# Varying a nanobody against a glutaredoxin family protein

Target, a glutaredoxin family protein: MPNITLTLIGKPSCHLCDDARLVVNDVVAQLHSADSPAIDPGVSRLIVRELSIETDRALFDEYWEQIPVLLINGKVHNFWRIDPVRLTNSLKELL

Starting nanobody (both chains numbered sequentially): QVQLQESGGGLVQAGGSLRVSCAASGRTLSRFVLAWFRQAPGKEREFLAAMDSDGNADYGDSVRGRFTISRDYAKNSVDLQLDGLRPEDTAVYYCAARPPVYEGYLASYFMYWGQGTQVTVSS

This is the structural model for those sequences.
Amino acid sequence: MPNITLTLIGKPSCHLCDDARLVVNDVVAQLHSADSPAIDPGVSRLIVRELSIETDRALFDEYWEQIPVLLINGKVHNFWRIDPVRLTNSLKELL
Amino acid sequence: QVQLQESGGGLVQAGGSLRVSCAASGRTLSRFVLAWFRQAPGKEREFLAAMDSDGNADYGDSVRGRFTISRDYAKNSVDLQLDGLRPEDTAVYYCAARPPVYEGYLASYFMYWGQGTQVTVSS
């Protein structure tokens, strides 16, 4: 199974970014629970990265009006709000 | 639904040792990274140690060689042995948990936190 990289682009002191992180965390925690065998830790690599527009000029230029941004394998999945059901379904298709 | 409970804090003289413990309940966290942080008044939360689901440990630079993390997967618990304690180790010590999907140990990655246990090191 190929790696799945979630990239959350935001900035420090950003309430919407904090809310988006909570949704991502809940989704990934559910996928890693004993009640959800969809991810096999031995062969499937789900990775979450956080990047900041405050430390990357290209991210600022591209996304400053749209943060938080969630990318899945480099493609925009959501701007500002994340639907946990839609995110879960997208990840399950890639697993 | 997940609850983390720390215990074992207290007062100890400089050079002494203390063991803090954390028990998790409500969900099996065997696949999660369990970690210890601390926070002194007026300071940011500081990463101390973490252990992943495979038993690999990582330590913050300020405590490497002095603190030892251990984990009991069957009891769903994590301990931190604090040796060579100094007055600057005085802080509230927190147990925390995150899924194994992040690189690194920023406090914002951790979604479950205990209430903390006070460790006070007198000179």
């Amino acid at each position: 199974m190929p790696n799945i990289t979630l990239t959350l682009i935001g900035k420090p002191s950003c309430h919407l970014c904090d809310d988006a992180r909570l949704v991502v965390n809940d989704v990934v925690a559910q996928l890693h629970s004993a009640d959800s065998p969809a991810i096999d830790p031995g062969v499937s690599r789900l990775i979450v990265r956080e990047l900041s527009i405050e430390t990357d000029r290209a991210l600022f230029d591209e996304y400053w009006e749209q943060i938080p941004v969630l990318l899945i394998n480099g493609k925009v999945h959501n701007f500002w709000r994340i639907d946990p059901v839609r995110l879960t379904n997208s990840l399950k298709e890639l697993l | 639904q997940v609850q983390l409970q720390e215990s074992g804090g207290g007062l100890v003289q400089a050079g002494g040792s203390l063991r803090v413990s954390c028990a998790a309940s409500g969900r099996t966290l065997s696949r999660f990274v369990l970690a210890w942080f601390r926070q002194a008044p007026g300071k940011e939360r500081e990463f101390l140690a973490a252990m992943d689901s495979d038993g690999n440990a990582d330590y913050g630079d300020s405590v490497r060689g002095r603190f030892t993390i251990s984990r009991d997967y069957a009891k769903n618990s994590v301990d931190l042995q604090l040796d060579g304690l100094r007055p600057e180790d005085t802080a509230v010590y927190y147990c925390a948990a995150r899924p194994p999907v992040y690189e690194g140990y920023l406090a914002s990655y951790f979604m479950y936190w205990g209430q903390g246990t006070q460790v006070t090191v007198s000179s």

All structures and binding effects here are computed predictions, not experimental measurements.

## Variant 1

What do V101L and Y102L do in the nanobody's CDR3?

Prediction: The variant is expected to be a much weaker binder than the starting design, which remains the incumbent. Val101 lies against the target's Val28, Leu46 and Val48, pairing backbones with Val48, while Tyr102 hydrogen-bonds to target Asn25. Leucine's side chain cannot make that bond, and no reliable pose emerges.

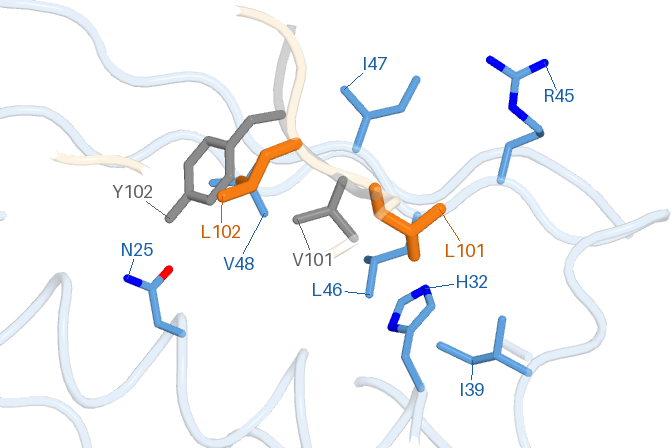
V101L and Y102L overlaid on the earlier pose near target Asn25, Leu46 and Val48, with old side chains gray, new ones orange and target residues blue. Only one of the repeated predictions is pictured each time, with dashes for its possible hydrogen bonds; the discussion ignores those that don't recur across predictions.

## Variant 2

How does R27L in CDR1 fare with S108Q in CDR3?

Prediction: A large predicted gain makes this the incumbent. Like serine, Gln108 touches the target's Arg21, but it adds a hydrogen bond to Glu50 and a backbone-mediated one to Asn25. Binder position 27 only grazes the target either way, so glutamine's longer reach is the likelier, though unproven, cause.

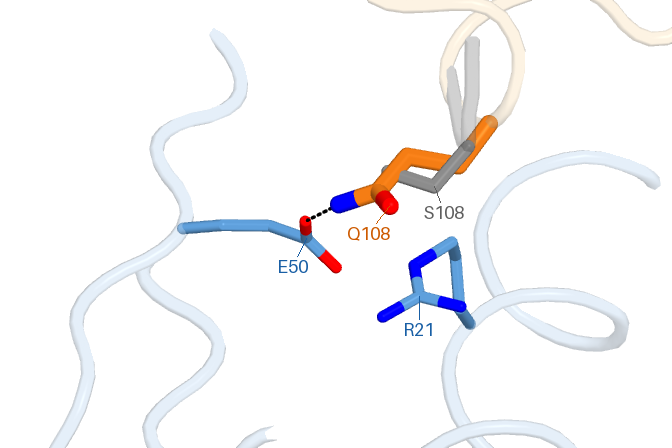
S108Q beside target Arg21 and Glu50.

## Variant 3

What follows from P99V and Y109F in CDR3?

Prediction: The variant scores far below the incumbent. Val99 keeps proline's contacts with the target's Val28 and His32 and adds Ala29, while Phe109 still meets target Glu50. These contacts do not explain the loss; proline may help shape the loop.

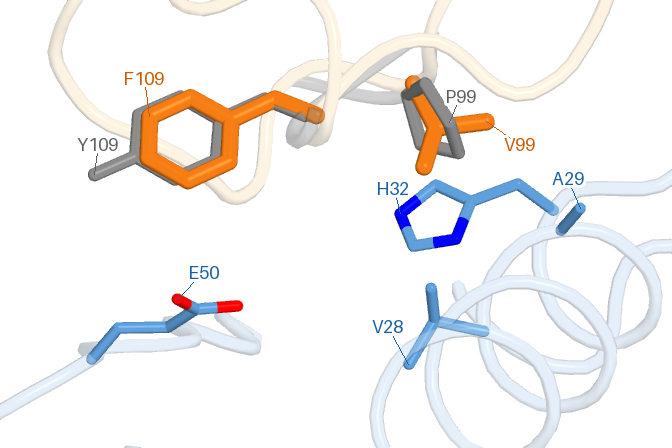
P99V and Y109F with target Val28, Ala29, His32 and Glu50.

## Variant 4

What happens with V101I and M111F in CDR3?

Prediction: The pair is expected to reduce affinity sharply, and its placement is uncertain. Val101 sits at the target's strand, and Met111 covers helix residues Asn25, Val28 and Ala29. Both replacements are hydrophobic but bulkier, so shape may be the problem.

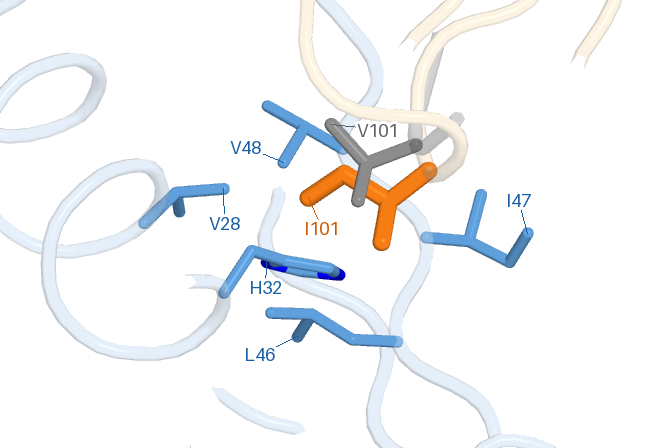
V101I overlaid on the earlier pose near target Val28, Leu46 and Val48.

## Variant 5

What is the effect of P99R and Y112R in CDR3?

Prediction: The calculation strongly disfavors them and finds no dependable pose. Pro99 rests on the target's Val28 and His32, and Tyr112 on its Ala29. Long, charged arginines plausibly suit this largely nonpolar helix surface poorly.

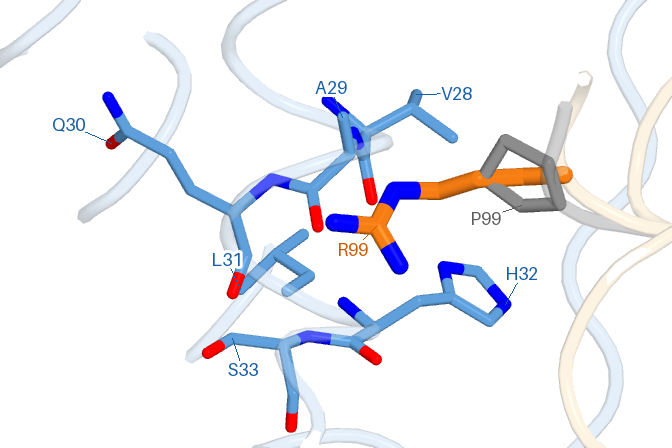
P99R overlaid on the earlier pose near target Val28, Ala29 and His32.

## Variant 6

How do V101M and Q108W in CDR3 compare with the incumbent?

Prediction: This is expected to be a stronger binder and becomes the incumbent, retaining R27L. Met101 keeps the backbone pairing with target Val48 but trades packing there for His32. Trp108 preserves glutamine's hydrogen bonds and spreads over the target's Leu8, Arg21, Val24, Asn25 and Glu50, probably burying more nonpolar surface. Binder Arg31 also gains contact with target His32. Neither change can be credited alone.

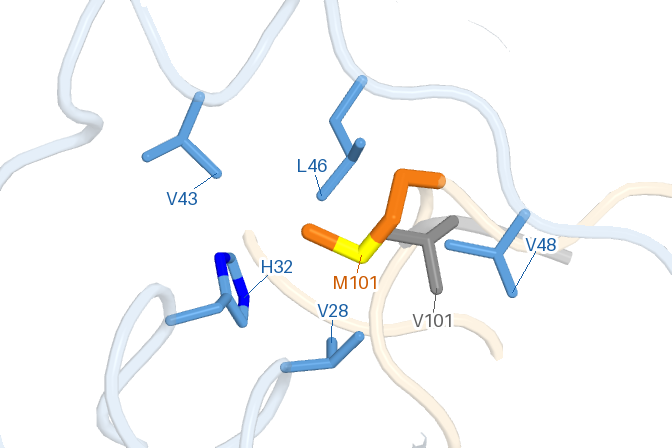
V101M among target Val28, His32, Leu46 and Val48.

## Variant 7

What comes of E103A and Y109N in CDR3?

Prediction: The result is a large predicted loss. Glu103 lies along the target's Ile47 and Arg49 and pairs backbones with Val48, which Ala103 merely brushes. Asn109 gives up tyrosine's contact with target Arg49 and its bond to the Glu50 backbone. Binder Trp108 also loses packing, suggesting that the loop loosens.

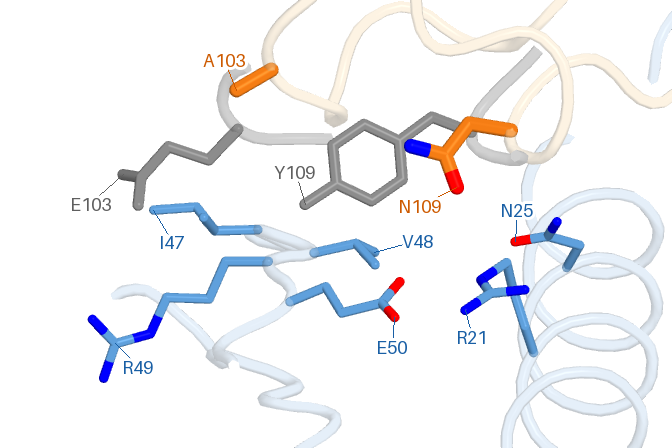
E103A and Y109N near target Ile47, Val48, Arg49 and Glu50.

## Variant 8

Where do Y109M and M111S in CDR3 leave the design?

Prediction: The variant scores about level with the incumbent, which stays. Met109 loses the bond to the target's Glu50 backbone, and Ser111 only skims the helix that methionine covered. Those contacts appear dispensable, which points to Glu103 as the more important residue lost in variant 7.

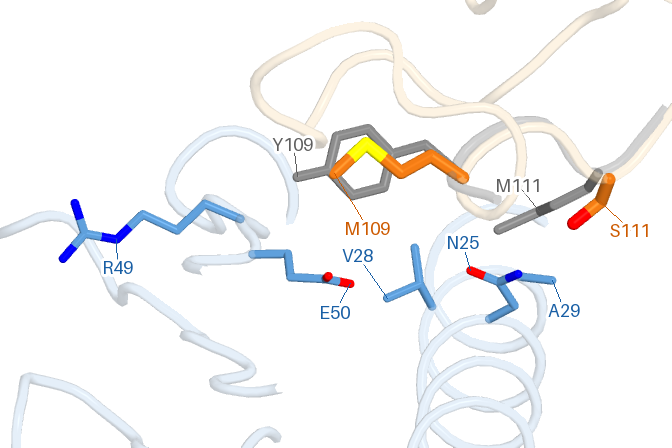
Y109M and M111S near target Asn25, Val28, Arg49 and Glu50.

## Variant 9

How does R31Y in CDR1 combine with Y109H in CDR3?

Prediction: The combination is expected to be a far weaker binder, and the pose moves. Arg31 hydrogen-bonds to the backbone of target loop residues Ser33, Ser36 and Ala38. Tyr31, with fewer donor groups, instead bonds to target His32 and touches Pro41. His109 makes no lasting contact.

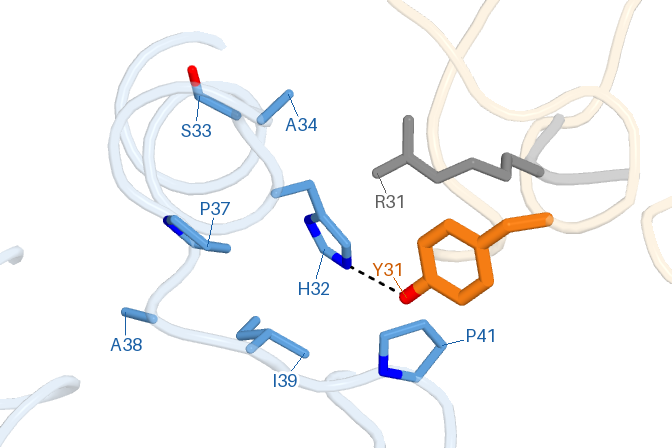
R31Y beside target His32, Ser33, Ala38 and Pro41.

## Variant 10

What do M101G and Y102G do in CDR3?

Prediction: The variant falls far below the incumbent, with no trustworthy pose. Glycines remove the side chains covering the target's Val28, Leu46 and Val48, and their flexibility may also undermine the backbone pairing.

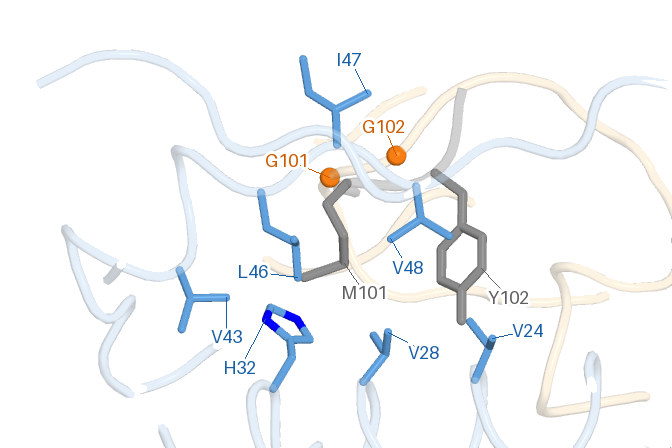
M101G and Y102G overlaid on the earlier pose near target Val28, Leu46 and Val48.

## Variant 11

What results from F32R in CDR1 and Y102P in CDR3?

Prediction: A steep loss is predicted, and the binding mode is unresolved. Arginine puts a charge where Phe32 meets the target's His32 and Ala34. Proline lacks tyrosine's hydroxyl for target Asn25 and may distort the backbone beside the strand pairing.

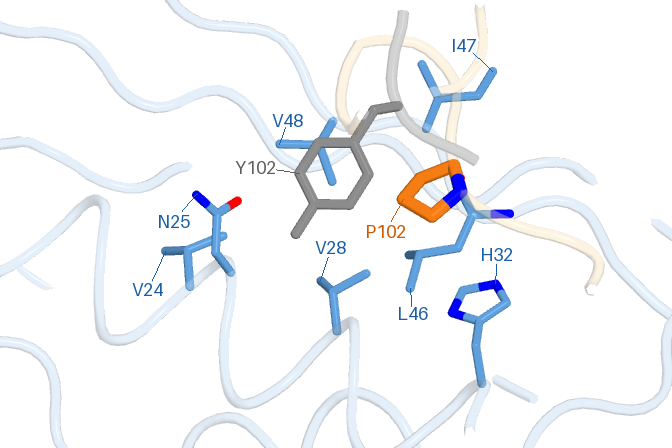
Y102P near target Asn25, Val28 and Val48.

## Variant 12

How do P99N and P100L in CDR3 fare?

Prediction: They are heavily disfavored by the calculation. Both prolines touch the target's His32, whereas Asn99 hardly reaches it and Leu100 has no consistent partner. The pose shifts and binder Arg31 and Phe32 lose His32 too, suggesting that the prolines organize this region.

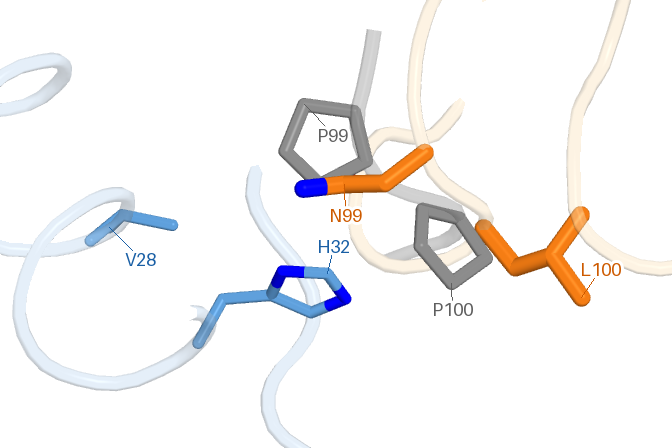
P99N and P100L near target Val28 and His32.

## Variant 13

What is the effect of Y102T and M111Y in CDR3?

Prediction: The pair is expected to reduce affinity greatly and yields no credible pose. Threonine has a hydroxyl but probably lacks the reach to replace tyrosine at the target's Asn25, Val28 and Val48. Tyr111 may crowd the target helix, as phenylalanine may have in variant 4.

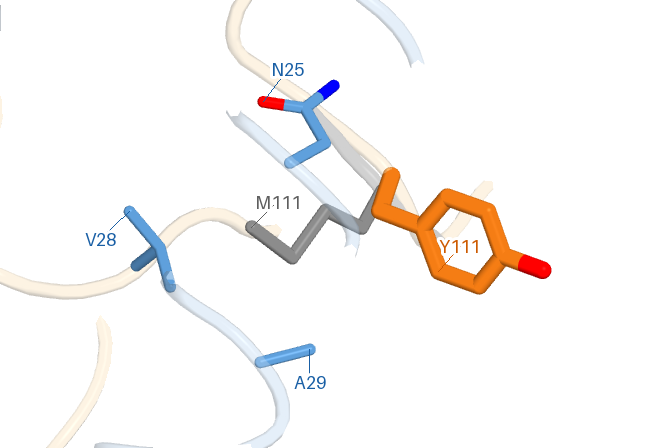
M111Y overlaid on the earlier pose near target Asn25, Val28 and Ala29.

## Variant 14

What follows from P99L and W108S in CDR3?

Prediction: The variant scores well below the incumbent, a large drop. Ser108 hydrogen-bonds to the target's Arg21 and keeps the backbone bond to Asn25, but is too small to cover Leu8, Val24 and Glu50. Leu99 exchanges target Val28 for Ala29, and binder Arg31 and Phe32 again lose target His32.

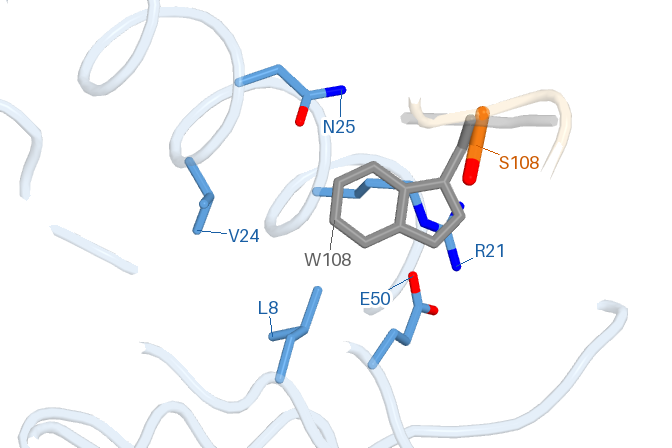
W108S among target Leu8, Arg21, Val24, Asn25 and Glu50.

## Variant 15

What happens with F32I in CDR1 and Y102I in CDR3?

Prediction: A much weaker binder is expected, with an uncertain pose. Isoleucines replace the rings that meet the target's His32 and Ala34 (from position 32) and Val28 and Val48 (from 102). Hydrophobicity alone seems insufficient, and the hydroxyl for target Asn25 is gone.

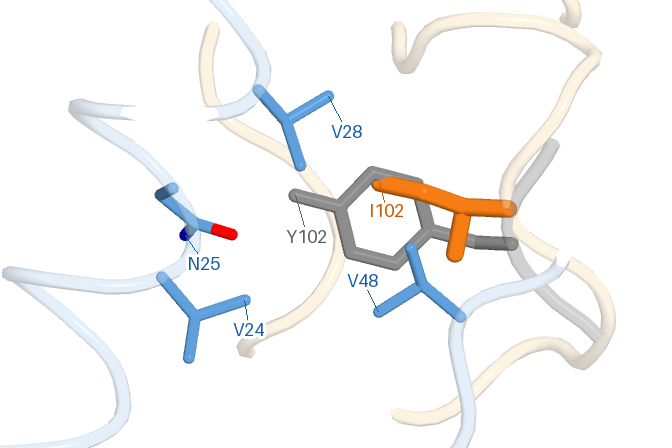
Y102I overlaid on the earlier pose near target Asn25, Val28 and Val48.

## Variant 16

How does R31V in CDR1 fare with Y112L in CDR3?

Prediction: The calculation disfavors them by a wide margin. Val31 only grazes the target's His32 and cannot supply arginine's bonds to the loop backbone. Tyr112 had little contact to lose, so any cost from leucine may arise within the nanobody.

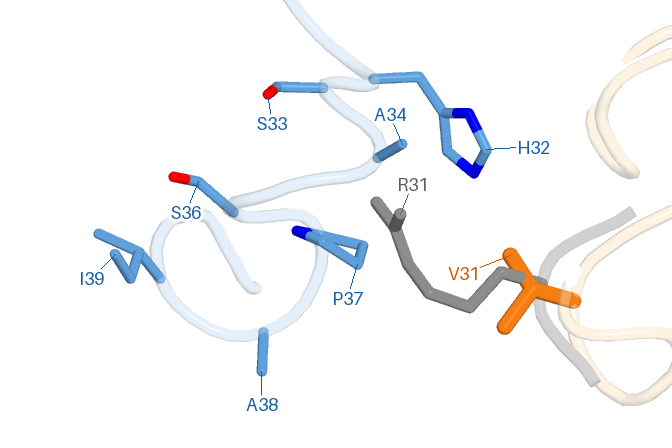
R31V beside target His32, Ser33, Ser36 and Ala38.

## Variant 17

What comes of E103F and W108S in CDR3?

Prediction: There is a large predicted loss, and no pose can be relied on. Phenylalanine removes a negative charge that plausibly complements the target's Arg49, while serine gives up tryptophan's broad coverage between helix and strand.

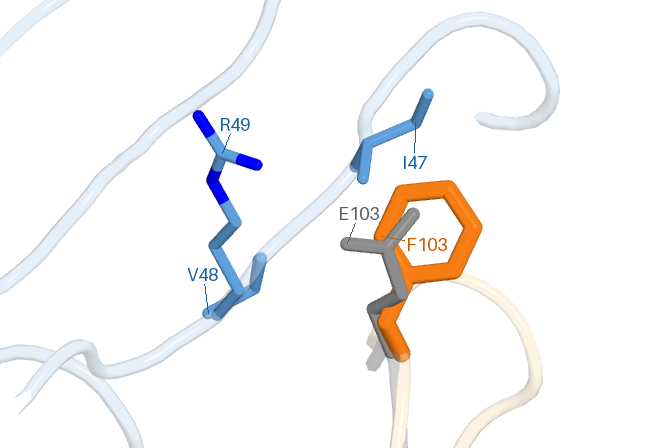
E103F overlaid on the earlier pose near target Ile47, Val48 and Arg49.

## Variant 18

What do R31G in CDR1 and M101V in CDR3 do?

Prediction: The variant is expected to be a weaker binder. Gly31 leaves the target loop, and Val101 keeps target Leu46 and the Val48 pairing but loses Val28 and His32. The drop is smaller than in variants 9 and 16, so losing Arg31 may not explain those fully.

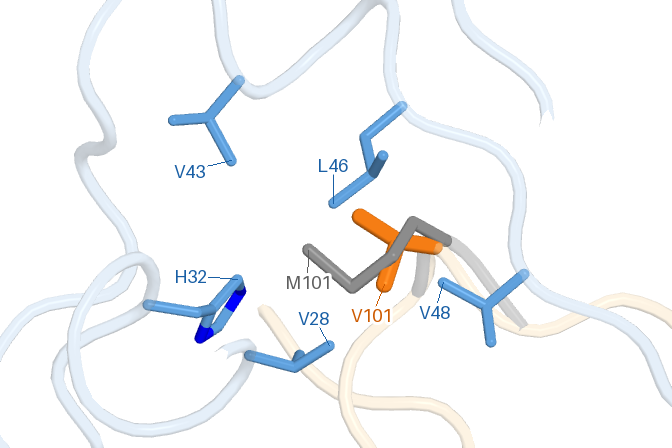
M101V near target Val28, His32, Leu46 and Val48.

## What the target wants

Variant 6 is the best design. It differs from the start by R27L, V101M and S108W, scores far above it and has a confidently modelled interface.

Final sequence: QVQLQESGGGLVQAGGSLRVSCAASGLTLSRFVLAWFRQAPGKEREFLAAMDSDGNADYGDSVRGRFTISRDYAKNSVDLQLDGLRPEDTAVYYCAARPPMYEGYLAWYFMYWGQGTQVTVSS

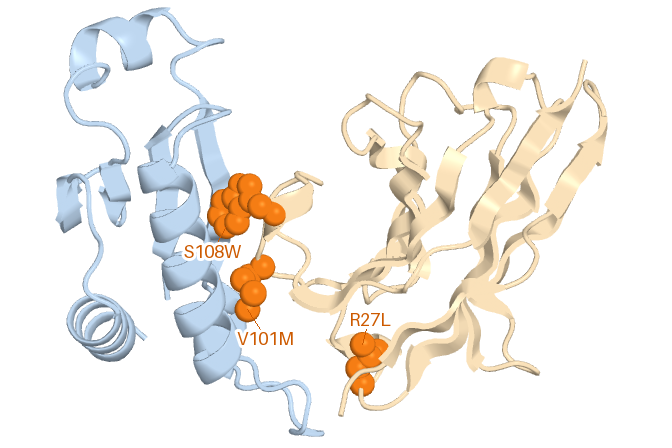
The final complex, with the target pale blue, the binder pale orange and side chains that differ from the start as orange spheres.

Because changes came in pairs, individual preferences are inferences. The predictions favor a CDR3 that pairs backbones with target Val48 through binder positions 101 and 103. Flexible, nonpolar Met101 and aromatic, hydrogen-bonding Tyr102 fill the space between the target's strand and helix, and acidic Glu103 lies beside its Arg49. Position 108 favors a large side chain that can bond to target Glu50, with tryptophan also covering Leu8 and Val24.

Around target His32, the predictions favor binder Pro99, Pro100 and Phe32, with Arg31 donating hydrogen bonds to the neighboring loop. Positions 109 and 111 together tolerate methionine and serine. The calculations argue against replacing Tyr102 or the prolines, shrinking Trp108 to serine, removing the acid at 103, or placing an aromatic ring at 111.